# Interface changes in a nanobody designed against a DUF1659 protein

The target is a DUF1659 domain-containing protein from Peptostreptococcus.

Target sequence: MAAIEKTSLKLRLENGVDKNNKKKYATVVVNRINPQVGVEDLQAIGRAVAGLQTLNLVDMSRVETKAI

Starting nanobody, numbered sequentially along the chain: EVQLVESGGGLVQPGGSLTLSCAASGFTASKYIVAWYRQAPGKKRELVAGILAIGAEFYMDSVKGRFTISRDNAKNSVYLQMNSLRAEDTAVYYCATDPDAGGPFIRPRGDKGLWGQGTLVTVSS

Predicted complex (target, then binder):
């Protein structure tokens, strides 16, 4: 099994609507998170980072980089 | 007395580079989130990038791939390396934290955080 070298947290933020009245999104990626950080701590990090700005947080996802 | 002092702003051509510094005094910056914000004339102050106490870093989409945040704990300073600068990057840049919050987080409200006076970056031909 390949080792996970880095974990990132991707935030998706609501960023208004486009000309067709479809929702637009912005993305924030928190890089270089220790891979051993658990789900509760990742969620706390995501909420804290989202709180530094005014767009509404839609969802969060974990992104992992593995050695090959 | 606690303070943050930004420096490194200036006039630069499009495509150019600048390094901004945020020097903290009176507290240990590595215990808190330190974030960079910017405010262009006539616009709201917006988040640019930040670094968490644990060393994780984040960037808003408008600067990802062009800006890099870093921290030097021995100098109690945070840096923003800005590359491939564009006219829309013209703004006063601020670093901010909230050392009274007791954690790695700040609020993006000016009346509850510690903010520097700002450093002007102008990107113009």
């Amino acid at each position: 099994m390949a080792a996970i070298e880095k974990t990132s947290l991707k935030l998706r933020l609501e960023n208004g609507v486009d000309k067709n009245n479809k929702k637009k999104y912005a993305t924030v990626v928190v890089n270089r998170i220790n891979p051993q950080v658990g789900v509760e701590d990742l969620q706390a990090i995501g909420r804290a980072v989202a709180g530094l700005q005014t767009l509404n947080l839609v969802d969060m996802s974990r992104v992992e980089t593995k050695a090959i | 007395e606690v303070q943050l002092v930004e420096s490194g702003g200036g006039l630069v051509q499009p495509g150019g580079s600048l390094t901004l510094s945020c020097a903290a005094s009176g507290f240990t910056a590595s215990k808190y989130i330190v974030a960079w914000y910017r405010q262009a004339p006539g616009k709201k102050r917006e988040l640019v990038a930040g670094i968490l106490a644990i060393g994780a870093e984040f960037y808003m989409d408008s600067v990802k791939g062009r800006f890099t945040i870093s921290r030097d704990n021995a100098k109690n300073s945070v840096y923003l390396q800005m590359n491939s600068l564009r006219a829309e990057d013209t703004a006063v840049y601020y670093c901010a934290t909230d050392p009274d919050a007791g954690g790695p987080f700040i609020r993006p409200r000016g009346d509850k955080g510690l903010w520097g006076q700002g450093t002007l970056v102008t990107v113009s031909s």

All structures described here, and all gains, losses and ties, are computed rather than measured.

## 1. I33K

The starting nanobody serves as the parent sequence until a design surpasses it. With I33K it is less likely to bind, by the model. Ile33, in the binder's CDR1, rests against target Leu52, whereas the lysine design has no reliable placement on the target. A charge is probably unwelcome beside this nonpolar helix residue.

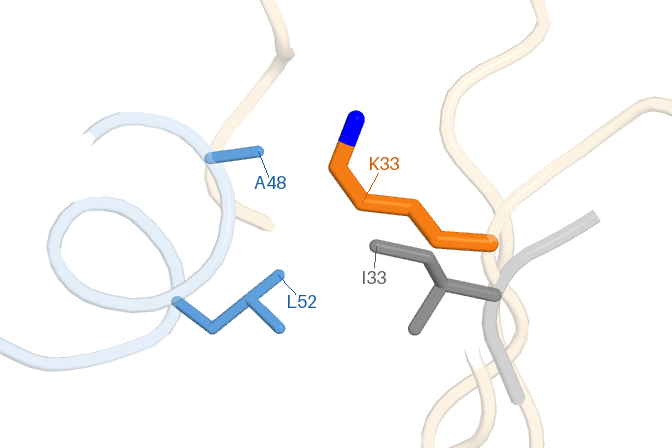
I33K is shown with the old side chain in gray, the new one in orange, and target Ala48 and Leu52 in blue. In every panel, a dashed line is a polar contact in that particular model; the text follows the consensus of the predictions, so the two can differ.

## 2. L52H and E57K

Combining L52H and E57K in CDR2 is expected to give a far weaker binder. In the parent sequence, binder Leu52 meets target Ile45, and binder Glu57 forms a backbone hydrogen bond with target Asn31. The new complex is too uncertain to interpret. Polar histidine may suit the helix poorly, but its effect cannot be separated from the charge reversal.

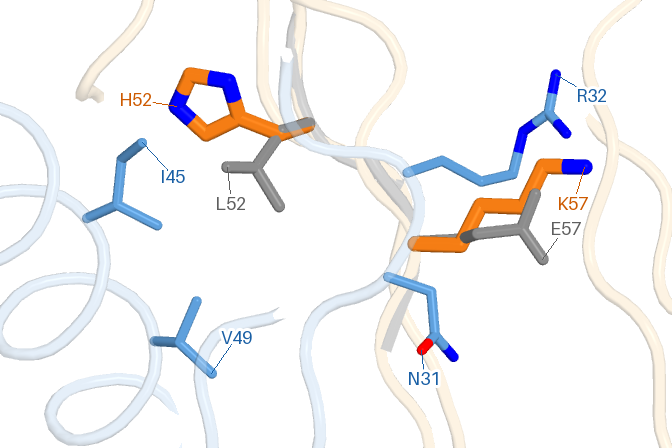
L52H and E57K are overlaid on the parent's pose beside target Asn31, Arg32, Ile45 and Val49.

## 3. F58Y

By the model, F58Y makes the nanobody much less likely to bind. Phe58 of CDR2 lies among target Val28 and Val30 on a strand and Val49 and Leu52 on a helix. Tyrosine adds only a hydroxyl, yet no dependable arrangement remains, suggesting that this hydrophobic site tolerates extra length or polarity poorly.

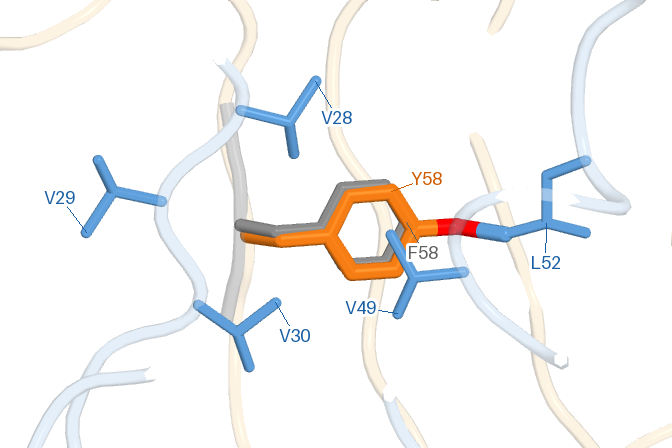
F58Y is shown among target Val28, Val30, Val49 and Leu52.

## 4. L52I and F58I

The design carrying L52I and F58I is expected to be a much weaker binder. The original CDR2 side chains cover target Ile45 and the patch around Val49; where the isoleucines sit is unresolved. Both changes preserve hydrophobicity, so shape, perhaps branching near the backbone, is the likelier difficulty.

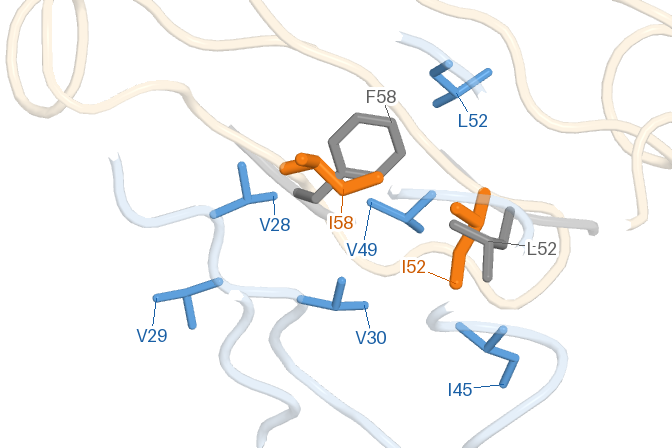
L52I and F58I appear with target Val28, Val30, Ile45 and Val49.

## 5. E57Y and F58L

E57Y together with F58L lowers the modelled likelihood of binding. Binder Glu57 pairs with the backbone of target Asn31, and binder Phe58 contacts both strand and helix. Their replacements cannot be placed with confidence, so the contacts do not reveal which change is responsible.

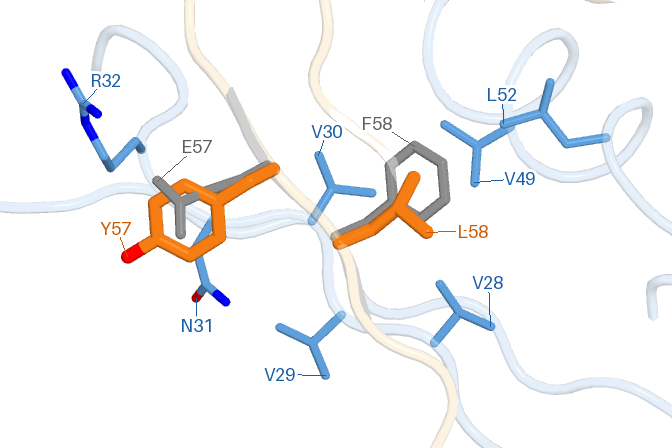
E57Y and F58L are drawn with target Val28 through Arg32, Val49 and Leu52.

## 6. F58E and F105I

With F58E and F105I, a far weaker binder is expected. The changes remove the CDR2 ring facing the target's valines and the CDR3 ring touching target Ala48, and no trustworthy complex emerges. Burying glutamate among nonpolar residues would plausibly be costly, although F105I may contribute.

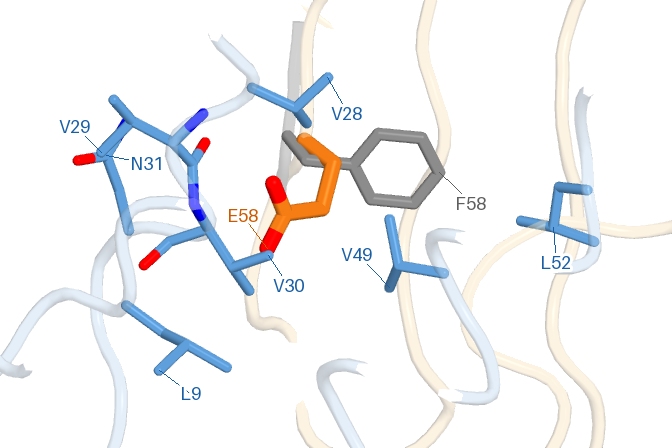
F58E is superimposed on the parent's pose near target Leu9, Val28, Val30, Val49 and Leu52.

## 7. F58W

The F58W design is less likely to bind, according to the model. Phenylalanine's contacts with target Val28, Val30, Val49 and Leu52 give way to an uncertain orientation. Tryptophan is also aromatic but larger, which suggests that space here is limited.

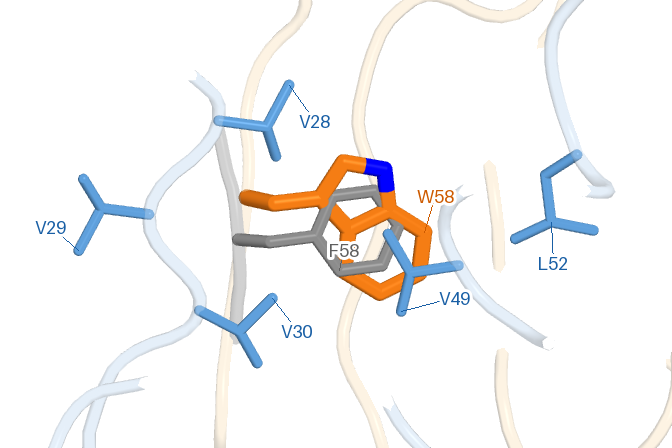
F58W is shown beside target Val28, Val30, Val49 and Leu52.

## 8. A56H and F58H

Introducing A56H and F58H into CDR2 is expected to weaken binding greatly. Binder Ala56 only grazes target Val30 through Ile33, while binder Phe58 occupies the hydrophobic site. Neither histidine has a reliable position. Crowding at 56, polarity at 58, or both could account for the loss.

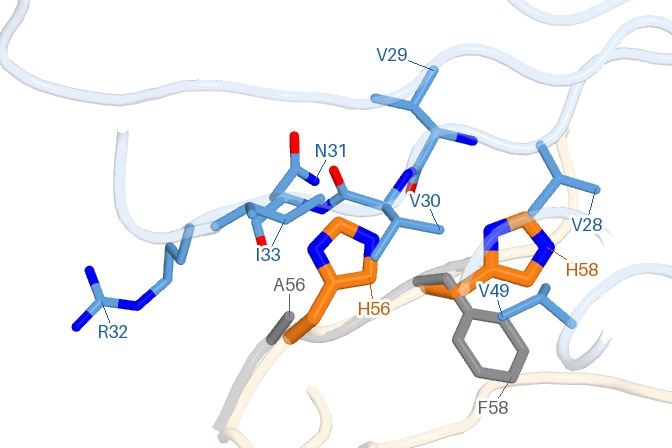
A56H and F58H are laid onto the parent's pose alongside target Val28 through Ile33 and Val49.

## 9. A101S

A101S leaves the nanobody about as likely to bind, by the model, and is not retained. Neither alanine nor serine at this CDR3 position makes persistent contact with the target, consistent with a neutral effect.

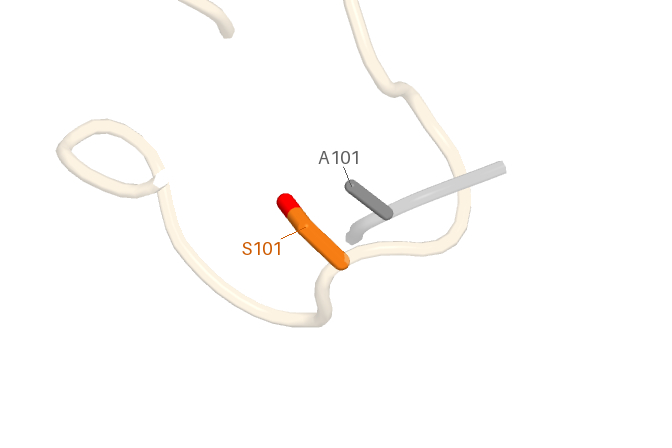
A101S is shown with no target residue near enough to draw.

## 10. F58A and F105Y

The pair F58A and F105Y is expected to yield a stronger binder, and this design becomes the parent sequence. Binder Ala58 keeps only the contact with target Val49, and Tyr105 in CDR3 loses phenylalanine's steady contact with target Ala48.

The gains lie elsewhere. Binder Ile54 now meets target Ile45, while binder Tyr59 and Asp61 form backbone hydrogen bonds with target Val29 and Thr27, respectively. A small residue at 58 may let CDR2 settle closer and pair with the target strand, though neither change is tested alone.

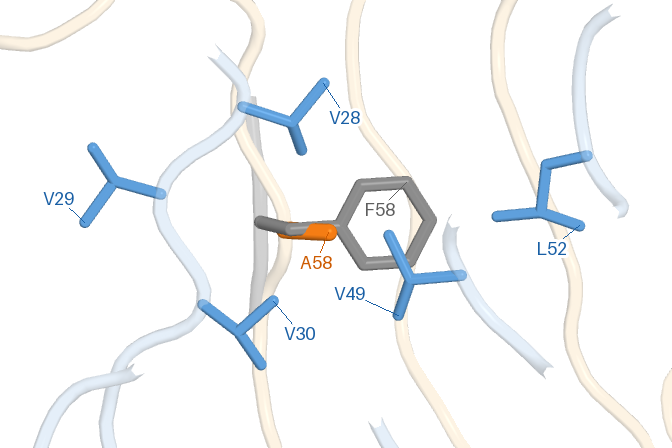
F58A is drawn among target Val28, Val29, Val30, Val49 and Leu52.

## 11. I106G and G110Y

Adding I106G and G110Y in CDR3 makes binding more likely, by the model, and both are carried forward. Binder position 106 gives up its contact with target Leu52 and merely brushes Ala48. Position 110, previously without a steady partner, now lies against target Leu52, Gln53 and Thr54.

Binder Tyr37 also gains packing against target Leu52, and binder Tyr105 reaches target Asp41 and Ala44. The new ring may cover the end of the helix while glycine lets the loop adjust, but the benefit belongs to the pair.

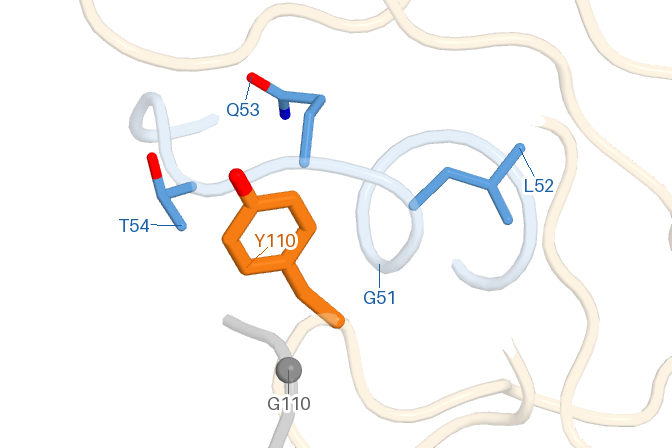
G110Y is shown with the old binder laid onto the new pose, beside target Gly51 through Thr54.

## 12. L52I and Y110F

A weaker binder is expected from L52I with Y110F. Binder Ile52 retains leucine's contact with target Val49 but loses Ile45. Binder Phe110 stays against target Gln53 and Thr54 but leaves Leu52. Both positions thus cover less of the hydrophobic helix face, which a new contact between binder Arg107 and target Gly51 apparently cannot offset.

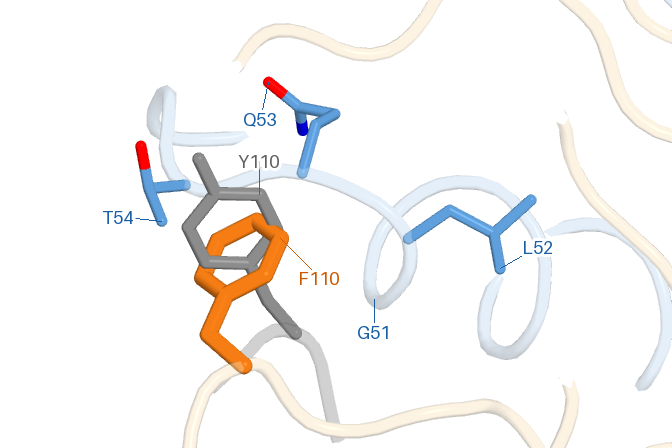
Y110F appears next to target Gly51, Leu52, Gln53 and Thr54.

## 13. L52V

On its own, L52V makes the design less likely to bind, by the model. The binder's leucine spans target Ile45 and Val49, whereas the shorter valine scarcely reaches either. Binder Ala35 and Arg107 gain contacts with target Leu52 and Gly51, respectively, but leucine's reach appears to matter more.

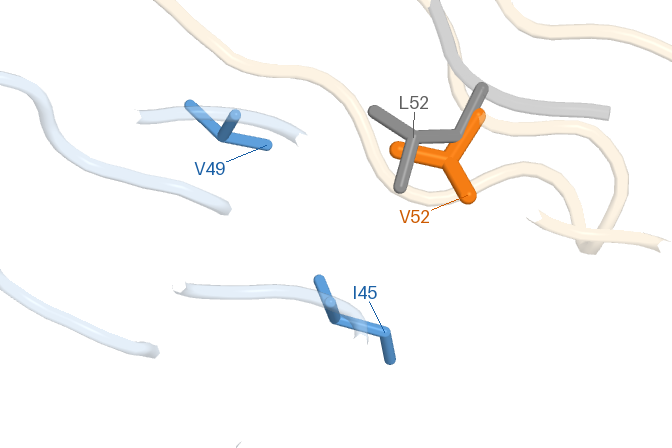
L52V is shown opposite target Ile45 and Val49.

## 14. Y59W and R107E

The design with Y59W and R107E is expected to bind more weakly. Trp59 in CDR2 preserves the backbone bond to target Val29, although binder Lys64 loses its contact with that residue. In CDR3, Glu107 trades arginine's packing against target Arg47 and Ala48 for a salt bridge to Arg47. Binder Ala35 again meets target Leu52. The lost packing may outweigh these gains, with neither change singled out.

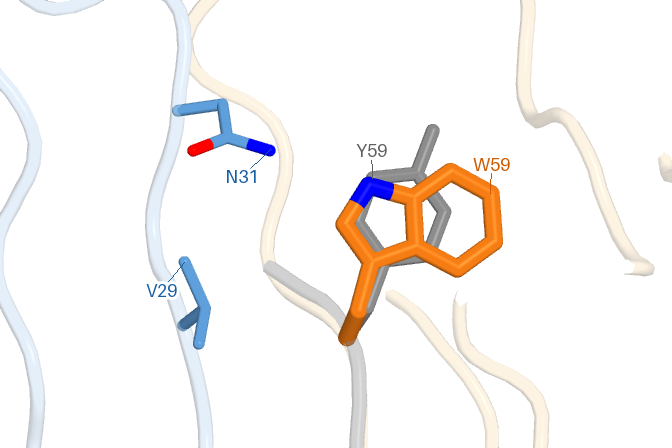
Y59W is drawn with target Val29 and Asn31.

## 15. G55D and E57Y

G55D and E57Y, both in CDR2, leave the nanobody less likely to bind in the model. Position 55 skims target Arg32 before and after. Binder Tyr57 keeps the backbone bond to target Asn31 and still lies against Arg32, but a hydrogen bond replaces glutamate's salt bridge. The cost could come from tyrosine's bulk or the loss of glycine's flexibility; the contacts do not settle it.

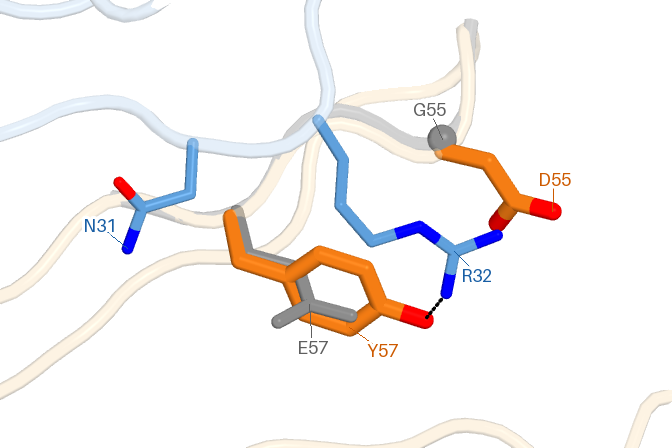
G55D and E57Y appear beside target Asn31 and Arg32.

## 16. G113L

G113L is expected to produce a stronger binder and joins the parent sequence. The CDR3 glycine has no lasting target contact, while leucine lightly touches target Leu52, against which binder Ala35 now also rests. Leucine may help enclose that residue or steady the loop. However, the Ala35 contact also appears in less favored designs, so the contacts explain the gain only partly.

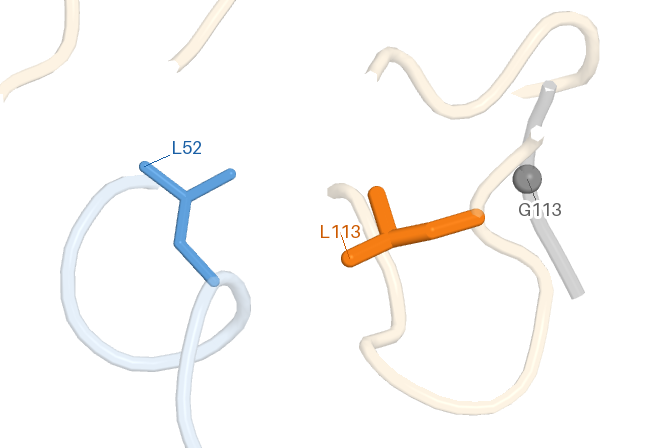
G113L is shown near target Leu52.

## 17. E57T and G106A

With E57T and G106A, predicted binding is essentially unchanged, and the parent sequence stands. Binder Thr57 loses the packing and salt bridge with target Arg32 but keeps the backbone bond to Asn31. Binder Ala106, like glycine, only grazes target Ala48. The salt bridge therefore seems dispensable, unless the changes offset each other.

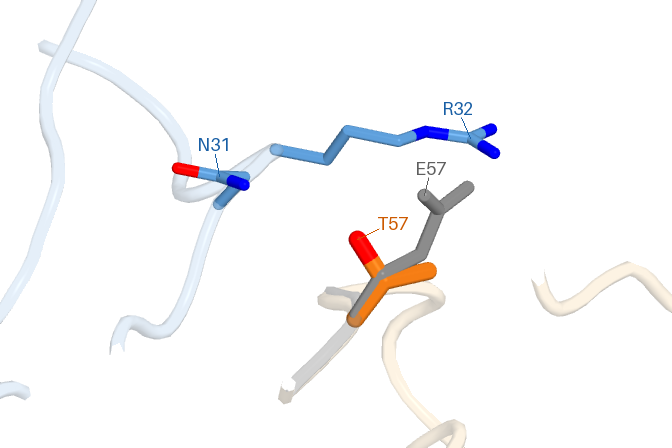
E57T is drawn alongside target Asn31 and Arg32.

## 18. P108L

P108L makes the nanobody far less likely to bind, by the model. Pro108 in CDR3 contacts target Ala48 and Leu52, and leucine keeps only the latter. Nearby, binder Tyr110 loses both its backbone bond to target Gly51 and its packing against target Leu52. Proline's rigid ring probably holds the loop in the shape these contacts require.

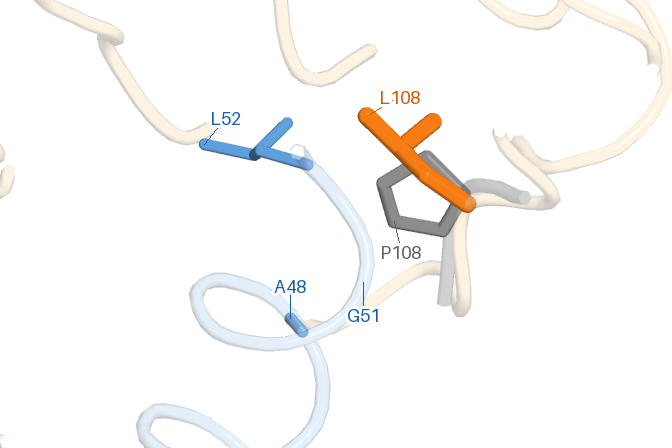
P108L is shown with target Ala48, Gly51 and Leu52.

## The resulting design and the target's preferences

Design 16 ranks highest, carrying F58A, F105Y, I106G, G110Y and G113L. It is expected to be a far stronger binder than the starting nanobody, and its interface is predicted with confidence.

Final sequence: EVQLVESGGGLVQPGGSLTLSCAASGFTASKYIVAWYRQAPGKKRELVAGILAIGAEAYMDSVKGRFTISRDNAKNSVYLQMNSLRAEDTAVYYCATDPDAGGPYGRPRYDKLLWGQGTLVTVSS

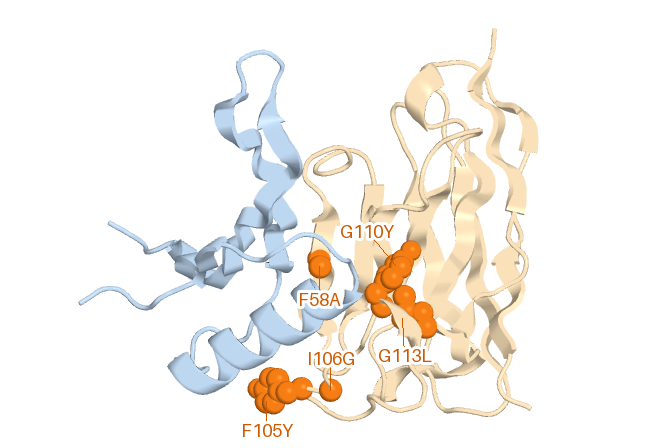
The whole complex shows the target in pale blue and the binder in pale orange, with side chains that differ from the start as orange spheres.

Along the target strand, the predictions favor backbone pairing of binder Glu57, Tyr59 and Asp61 with target Asn31, Val29 and Thr27, flanked by packing from binder Met60 and Lys64. This fuller pairing appears with a small alanine at 58, introduced alongside Tyr105. Position 57 seems to accept threonine as well as glutamate.

Along the helix, they favor close nonpolar coverage. Binder Leu52 has the reach to span target Ile45 and Val49, with binder Ile54 also meeting Ile45. Target Leu52 is surrounded by binder Ile33, Ala35, Tyr37, Leu47, Pro108 and Tyr110, with Tyr37 hydrogen-bonding to its backbone. The preferred CDR3 combines tyrosines at 105 and 110, a small residue at 106, proline at 108 and leucine at 113.

The predictions argue against lysine at binder position 33, shorter or β-branched side chains at 52, bulky or polar ones at 58, and exchanging the rigid Pro108 for leucine.